User: The target is the DUF4255 domain-containing protein from an Omnitrophica bacterium.

Target sequence: MDSAESFEQHLQSLVGETVDQIGWAPILGSAISLYLGERFKFIDPSPRRIPTRSEADRLYGYTYRLHLYLCAWRIQSSEEVILTWNDHRSMEPDTFRSLLKGLEGSTVRDVQFRLPTYDLRIQFSQGLELLTFCDSAGEDNDDYDFEFSVSNFLYEVGPGGRINAEVENRLDLSSPLDESIP

Starting minibinder: GGLTKEELLDDLKDLVDNVPRNFTLSFVKAEDEDEEEEEEDNEDADLPIIRMTKKHAKKLGVNVPDDPRVTSEETDDEVTIRINIDAEASQ

Folding the sequences together gives this model.
């Protein structure tokens, strides 16, 4: 199975998963991250100490990660545009974060993509959807619109729909997050 | 308490966990100079350094907060952001 077929199948496996956490900080600008699914122990957790990170967050990673970097994106309902990749430039950080976190708790109902760019359309349970748009030509193979991880598979999608697929030693799938972890 | 320092620490977690792979993330110790004067655990928080191209910084609209603990430097082609929370992060 080539990288594109593998990527497309893993995208479809998002259906039924719930967004547990959204990642964003003002320094990141338009770059946002979605974390979904079951959590498993990191094979090689970072040694860096970040005082506000819980033990679970230090030691256990999400099965699914979707990181939107250079592409444009929009979150909308059937009635209005809620937030776009550009809004952080004119919006208070707390407001941007609050609107973005409105996706937390939502379950993925459908995932669609358009060739040649693999622009995504992800529909969620509460009538929300996330759309991505490639807005540049593929000038540099090291630039990418978004990254998508499923367990130990990593996909980087560059402008023009170029897919780089890797196998990572990220999660120990035999070691799920236990509720007894303090 | 809900201190301004505490808000920066919360942003630090979100920042470190979500830095794009196109950027360079590295760390330095909070106090690496007079170590005999250091508290027992001055290394409680590693201080991030984030380096990116100006192209990427502009495209993403990287927003450097107006905070004395956050500095940014710009060269011809790169932006470097340093976060220094050592004094209050070690409590």
């Amino acid at each position: 199975m080539d990288s594109a077929e593998s990527f497309e199948q893993h995208l479809q496996s998002l259906v039924g998963e719930t967004v547990d956490q959204i990642g964003w900080a003002p320094i990141l600008g338009s770059a946002i991250s979605l974390y979904l699914g079951e959590r498993f122990k990191f094979i090689d957790p970072s040694p860096r100490r970040i005082p506000t990170r819980s033990e679970a967050d230090r030691l256990y990673g999400y099965t699914y990660r979707l990181h939107l970097y250079l592409c444009a994106w929009r979150i909308q309902s059937s009635e209005e545009v809620i937030l776009t990749w550009n809004d952080h430039r004119s919006m208070e950080p707390d407001t941007f974060r609050s609107l973005l976190k409105g996706l937390e708790g939502s379950t993925v109902r459908d995932v669609q993509f358009r060739l040649p760019t693999y622009d995504l359309r992800i529909q969620f349970s509460q009538g929300l959807e996330l759309l991505t748009f490639c807005d540049s030509a593929g000038e540099d193979n090291d630039d990418y619109d978004f990254e998508f991880s499923v367990s130990n598979f990593l996909y980087e999608v560059g402008p023009g729909g170029r897919i780089n697929a890797e196998v990572e030693n990220r999660l120990d799938l035999s070691s799920p997050l236990d509720e007894s972890i303090p | 308490g809900g201190l301004t320092k505490e808000e920066l620490l919360d942003d630090l977690k979100d920042l470190v966990d979500n830095v794009p792979r196109n950027f360079t993330l590295s760390f330095v110790k909070a106090e690496d100079e007079d170590e005999e004067e250091e508290e027992e655990d001055n290394e409680d928080a590693d201080l991030p350094i984030i380096r990116m191209t100006k192209k990427h910084a502009k495209k993403l609209g990287v927003n450097v907060p107006d905070d004395p603990r956050v500095t940014s430097e710009e060269t011809d082609d790169e932006v470097t952001i340093r976060i220094n929370i050592d004094a209050e992060a070690s409590q």

All structures and binding outcomes here are computational estimates, and none has been measured.

The first round makes D44→F/A89→Q in the binder. D44 rests against target R49, while A89 has no lasting contact. Is there any binding penalty?

Expert: None is predicted, and no bonus either, so the starting design remains the parent. F44 lies against target P51 instead, and Q89 stays free. These loop positions seem tolerant.

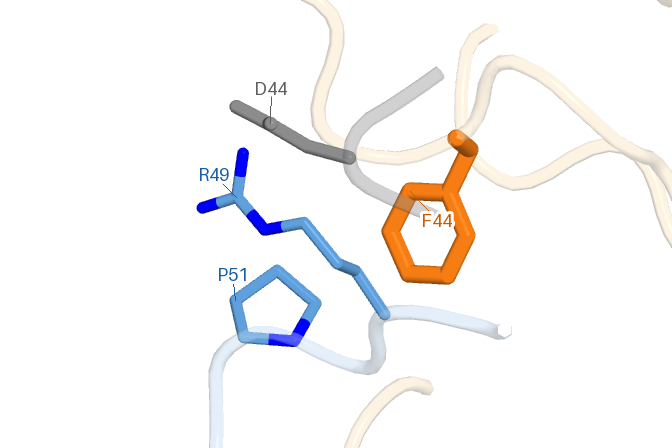
D44→F near target R49 and P51, with the old binder overlaid on the new pose, the old side chain gray, the new one orange and target residues blue. Dashes in these pictures mark polar contacts in a single prediction; the discussion ignores those that don't recur across predictions.

User: Binder D11, in helix 1, forms a salt bridge with target R97, and loop residue D46 touches target R48 and hydrogen-bonds to the R49 backbone. Where does D11→L/D46→E stand relative to the parent?

Expert: Behind it in predicted binding. L11 reaches target I27 but cannot form a salt bridge, and the longer E46 gives up the loop's contacts. Either loss could be responsible.

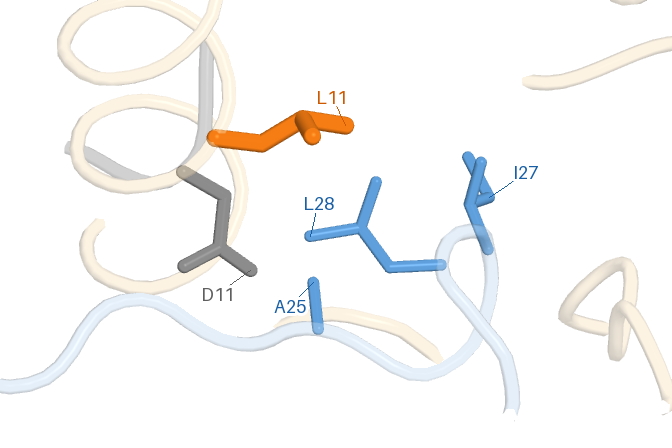
D11→L near target A25, I27 and L28, with the old binder overlaid on the new pose.

User: D11→R/E88→D reverses the charge facing target R97 and shortens a binder loop residue with no regular partner. Does it improve binding, or is it a liability?

Expert: Neither; it is predicted to be about neutral, and the parent stays. R11 pairs with target D94, which may offset sitting near the positive R97. D88 remains unengaged.

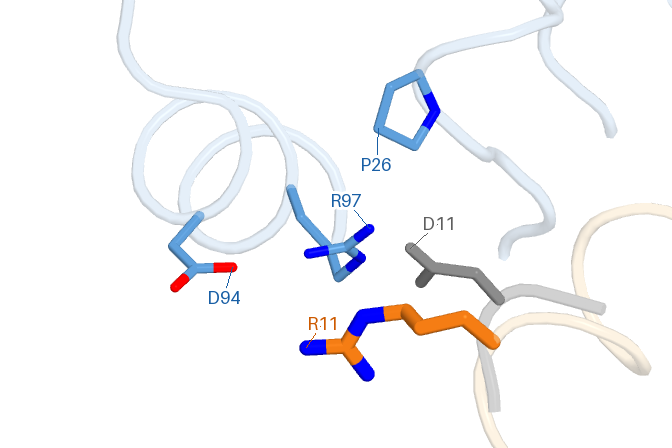
D11→R with target P26, D94 and R97.

User: Binder D44 and A45 lean on target R49 and P51, respectively. Which way does affinity move with D44→P/A45→I?

Expert: Computed affinity stays roughly put, so the parent is unchanged. Neither new residue keeps a lasting contact, suggesting that the old ones contribute little.

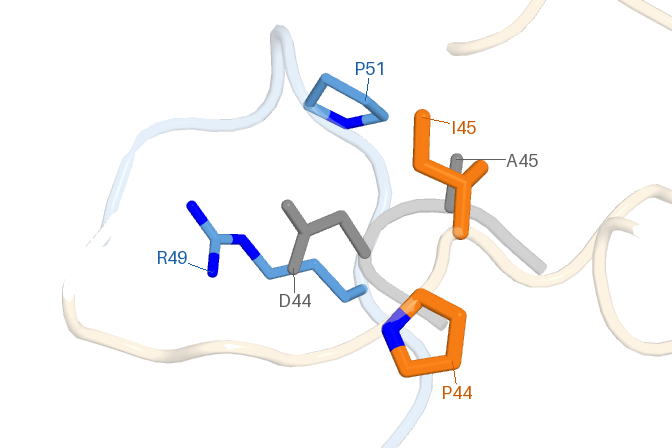
D44→P/A45→I with target R49 and P51.

User: Binder L12, in helix 1, sits against target I50, and loop residue E43 grazes target R49. Does L12→V/E43→P lose affinity?

Expert: No, it gains predicted affinity and becomes the parent. V12 only brushes target I50, P43 skims P51, and binder D10 now meets target T52. The smaller valine may let the helix settle, or proline may steady the loop, but these light contacts don't establish why.

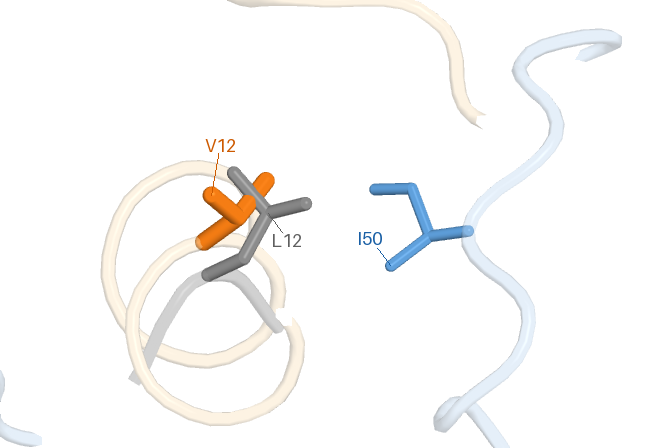
L12→V with target I50.

User: Binder L15, in helix 1, touches target I27 and L28, and loop residue V62 also meets I27. Any penalty from L15→W/V62→W?

Expert: Yes, a large predicted penalty. Both tryptophans reach target I27, but the L28 contact goes, as do backbone hydrogen bonds to target T52 and R49. Two bulky rings probably crowd this hydrophobic patch.

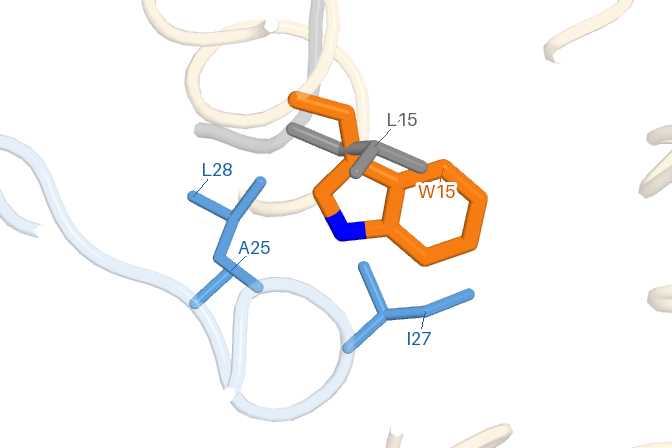
L15→W with target A25, I27 and L28.

User: Binder P20, just past helix 1, rests on target Y69, and I81, in strand 4, on target I27. Where does P20→L/I81→V stand?

Expert: Far behind the parent in predicted binding. L20 moves to target H67, V81 still touches I27, and helix 1 loses contacts with target T52. Proline's rigidity may help position the helix, though the smaller valine could also matter.

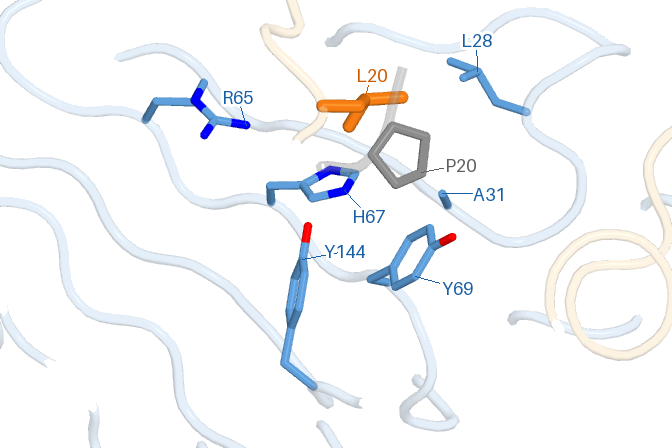
P20→L with nearby target residues, including H67 and Y69.

User: Binder L9, in helix 1, touches target P51 and makes a backbone hydrogen bond to T52. Loop residue R21 bonds to target Y144 through its backbone and pairs with E156 and E166. Is L9→R/R21→E an improvement or a liability?

Expert: A predicted liability. R9 disengages, and E21 puts a negative charge beside target E147. Losing hydrophobic contact and replacing attraction with repulsion are both plausible costs.

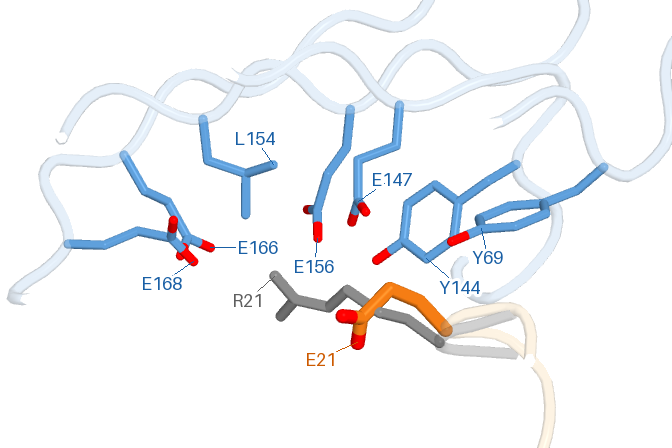
R21→E with nearby target residues, including E147, E156 and E166.

User: L15→I/N22→D alters the binder leucine against target I27 and L28, and a loop asparagine that touches target Y144 and hydrogen-bonds to the D142 backbone. Which way does affinity move?

Expert: Upward, by prediction, making this the parent. I15 fits against target A25 and I27. D22 hydrogen-bonds to target Y69, despite the nearby negative D143. Binder D11, D14 and G61 also gain contacts with target A25, W24 and H88, respectively. A snugger helix and the new hydrogen bond may both help, but neither mutation is tested alone.

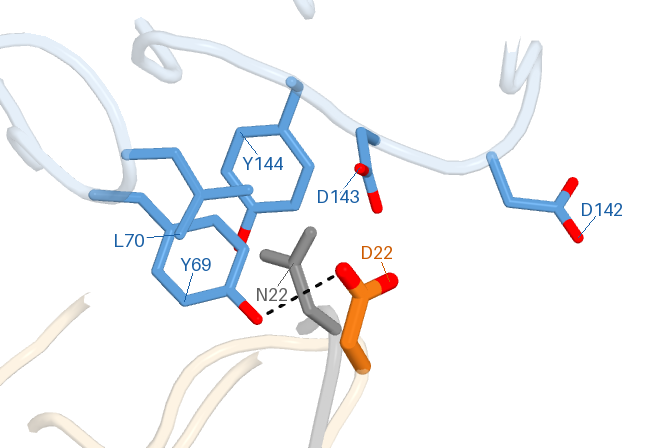
N22→D with nearby target residues, including Y69, D142 and D143.

User: Binder N18, in helix 1, touches target G23 and hydrogen-bonds to S33 and Y35, while loop residue F23 lies against target Y69. Does N18→Q/F23→M lose affinity?

Expert: Yes, a great deal of predicted affinity. Q18 bonds to the backbone of target G23 but drops the S33 hydrogen bond, and M23 leaves Y69. Asparagine's shorter reach and the aromatic pairing may both suit this surface.

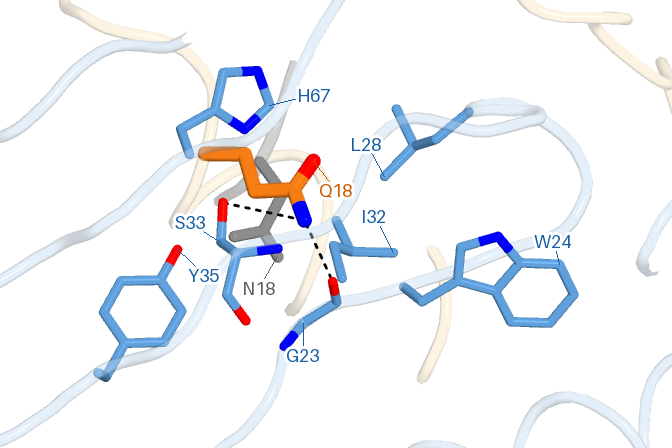
N18→Q with nearby target residues, including G23, S33 and Y35.

User: Binder F27, in strand 1, lies against target R48, and I81 against target I27. Any penalty from F27→Y/I81→F?

Expert: Yes, a penalty is predicted. Both keep their partners, but the binder loses contacts elsewhere with target A25, I50 and R48. The larger side chains may nudge their neighbours aside, though the cause is unclear.

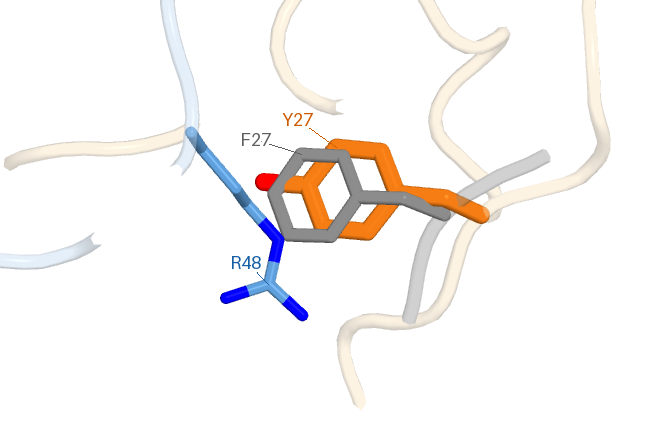
F27→Y with target R48.

User: Binder K13, in helix 1, runs alongside target R53, and R21 now pairs with target E147, E156 and E166. Where does K13→R/R21→Q stand?

Expert: Far behind the parent in modelled binding. R13 adds a salt bridge to target D57, but the neutral Q21 hardly reaches the glutamates. As with E21, the missing positive charge is a likely cost, although neither replacement is tested alone.

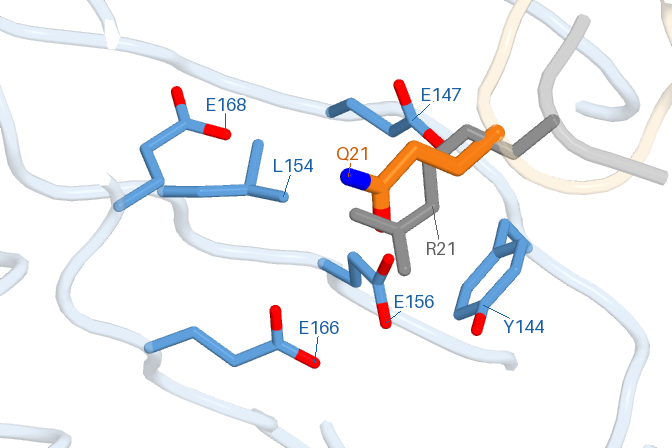
R21→Q with nearby target residues, including E147, E156 and E166.

User: Binder D11 touches target A25 and pairs with R97, and A45 rests on target P51. Does D11→S/A45→M improve binding, or is it a liability?

Expert: It is a severe predicted liability. S11 only grazes its partners, M45 disengages, and the hydrogen bonds to target T52 disappear. Since A45 lost its contact harmlessly before, the broken salt bridge is the likelier suspect.

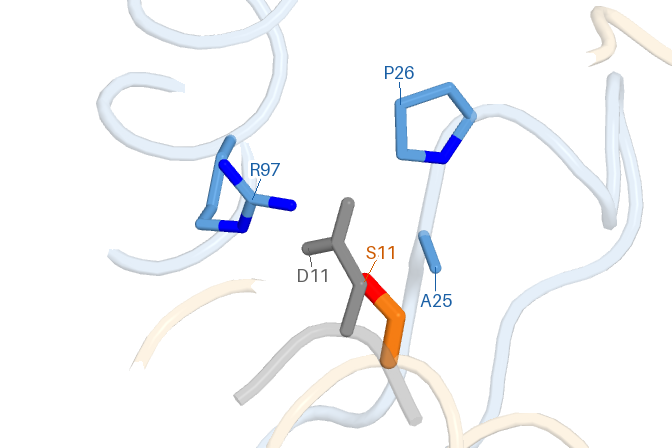
D11→S with target A25, P26 and R97.

User: D11→Y/N18→A replaces the binder's partner for target R97 and its hydrogen-bond partner for target S33 and Y35. Which way does affinity move?

Expert: Sharply downward in the prediction. Y11 lies against target P26, A18 retains only G23, and the binder shifts position. Those polar links probably help hold helix 1 in register.

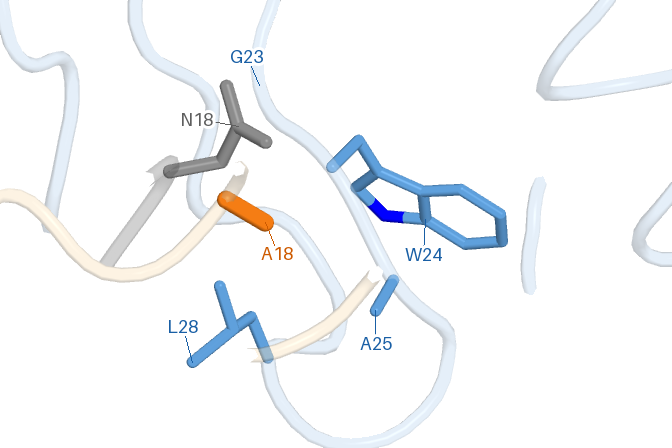
N18→A near target G23, W24, A25 and L28, with the old binder overlaid on the new pose.

User: With binder D11 at target A25 and R97, and K13 along target R53, does D11→L/K13→E lose affinity?

Expert: Yes, computed affinity falls steeply. L11 just brushes target A25, and E13 skims I50 rather than pairing with R53. Every variant with an uncharged residue at binder position 11 fares worse, suggesting that a salt bridge matters there, though each carries a second mutation.

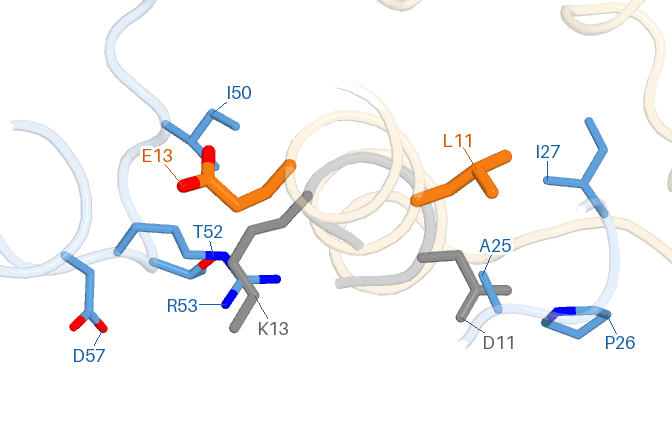
D11→L/K13→E with nearby target residues, including A25, I50 and R53.

User: Binder I15 contacts target A25 and I27. L60, in helix 3, nestles against target S30, Y69 and L70, with backbone hydrogen bonds to S30 and H88. Any penalty from I15→K/L60→G?

Expert: Yes, a large predicted one, and the binder cannot be placed reliably, so the new contacts are unknown. Putting a charge on a hydrophobic patch and removing leucine's side chain could each undo an anchor.

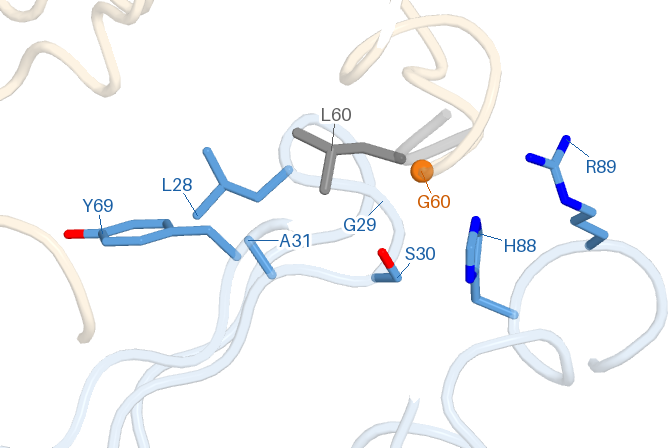
L60→G with nearby target residues, including S30, Y69 and H88.

User: Which design is best overall?

Expert: The one carrying L12→V/L15→I/N22→D/E43→P. It is predicted to bind far better than the starting design, with a confidently modelled interface.

Final sequence: GGLTKEELLDDVKDIVDNVPRDFTLSFVKAEDEDEEEEEEDNPDADLPIIRMTKKHAKKLGVNVPDDPRVTSEETDDEVTIRINIDAEASQ

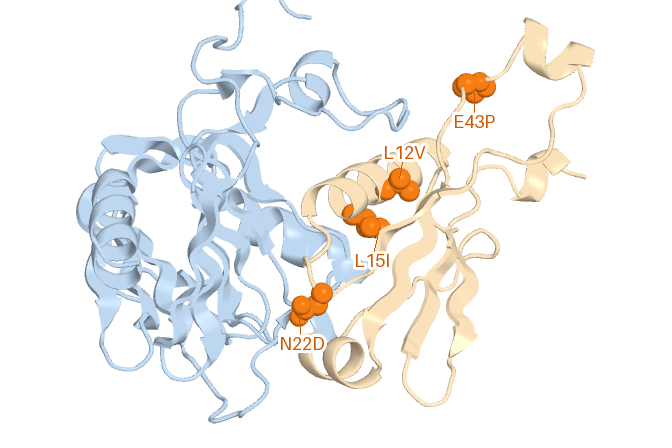
The final complex, with the target pale blue, the binder pale orange and side chains that differ from the start as orange spheres.

User: What does this target want from a binder?

Expert: Mutations come in pairs, so individual preferences are inferred. The predictions favor medium-sized aliphatic residues around target I27, supplied by binder I15, V62 and I81, and leucine at binder position 60 against target S30, Y69 and L70. Binder L9 and V12 cover target P51 and I50, while P20, F23 and the hydrogen-bonding D22 surround target Y69.

Among polar contacts, they favor binder R21 facing the target's glutamates, N18 bonding to target S33 and Y35, D46 at the target's R49 backbone, and a salt-bridging residue at position 11, such as aspartate opposite target R97. Binder positions 44, 88 and 89 appear tolerant.

They disfavor bulky aromatics around target I27, lysine at binder position 15, glycine at 60, and removing the charge at 11 or the positive charge at 21.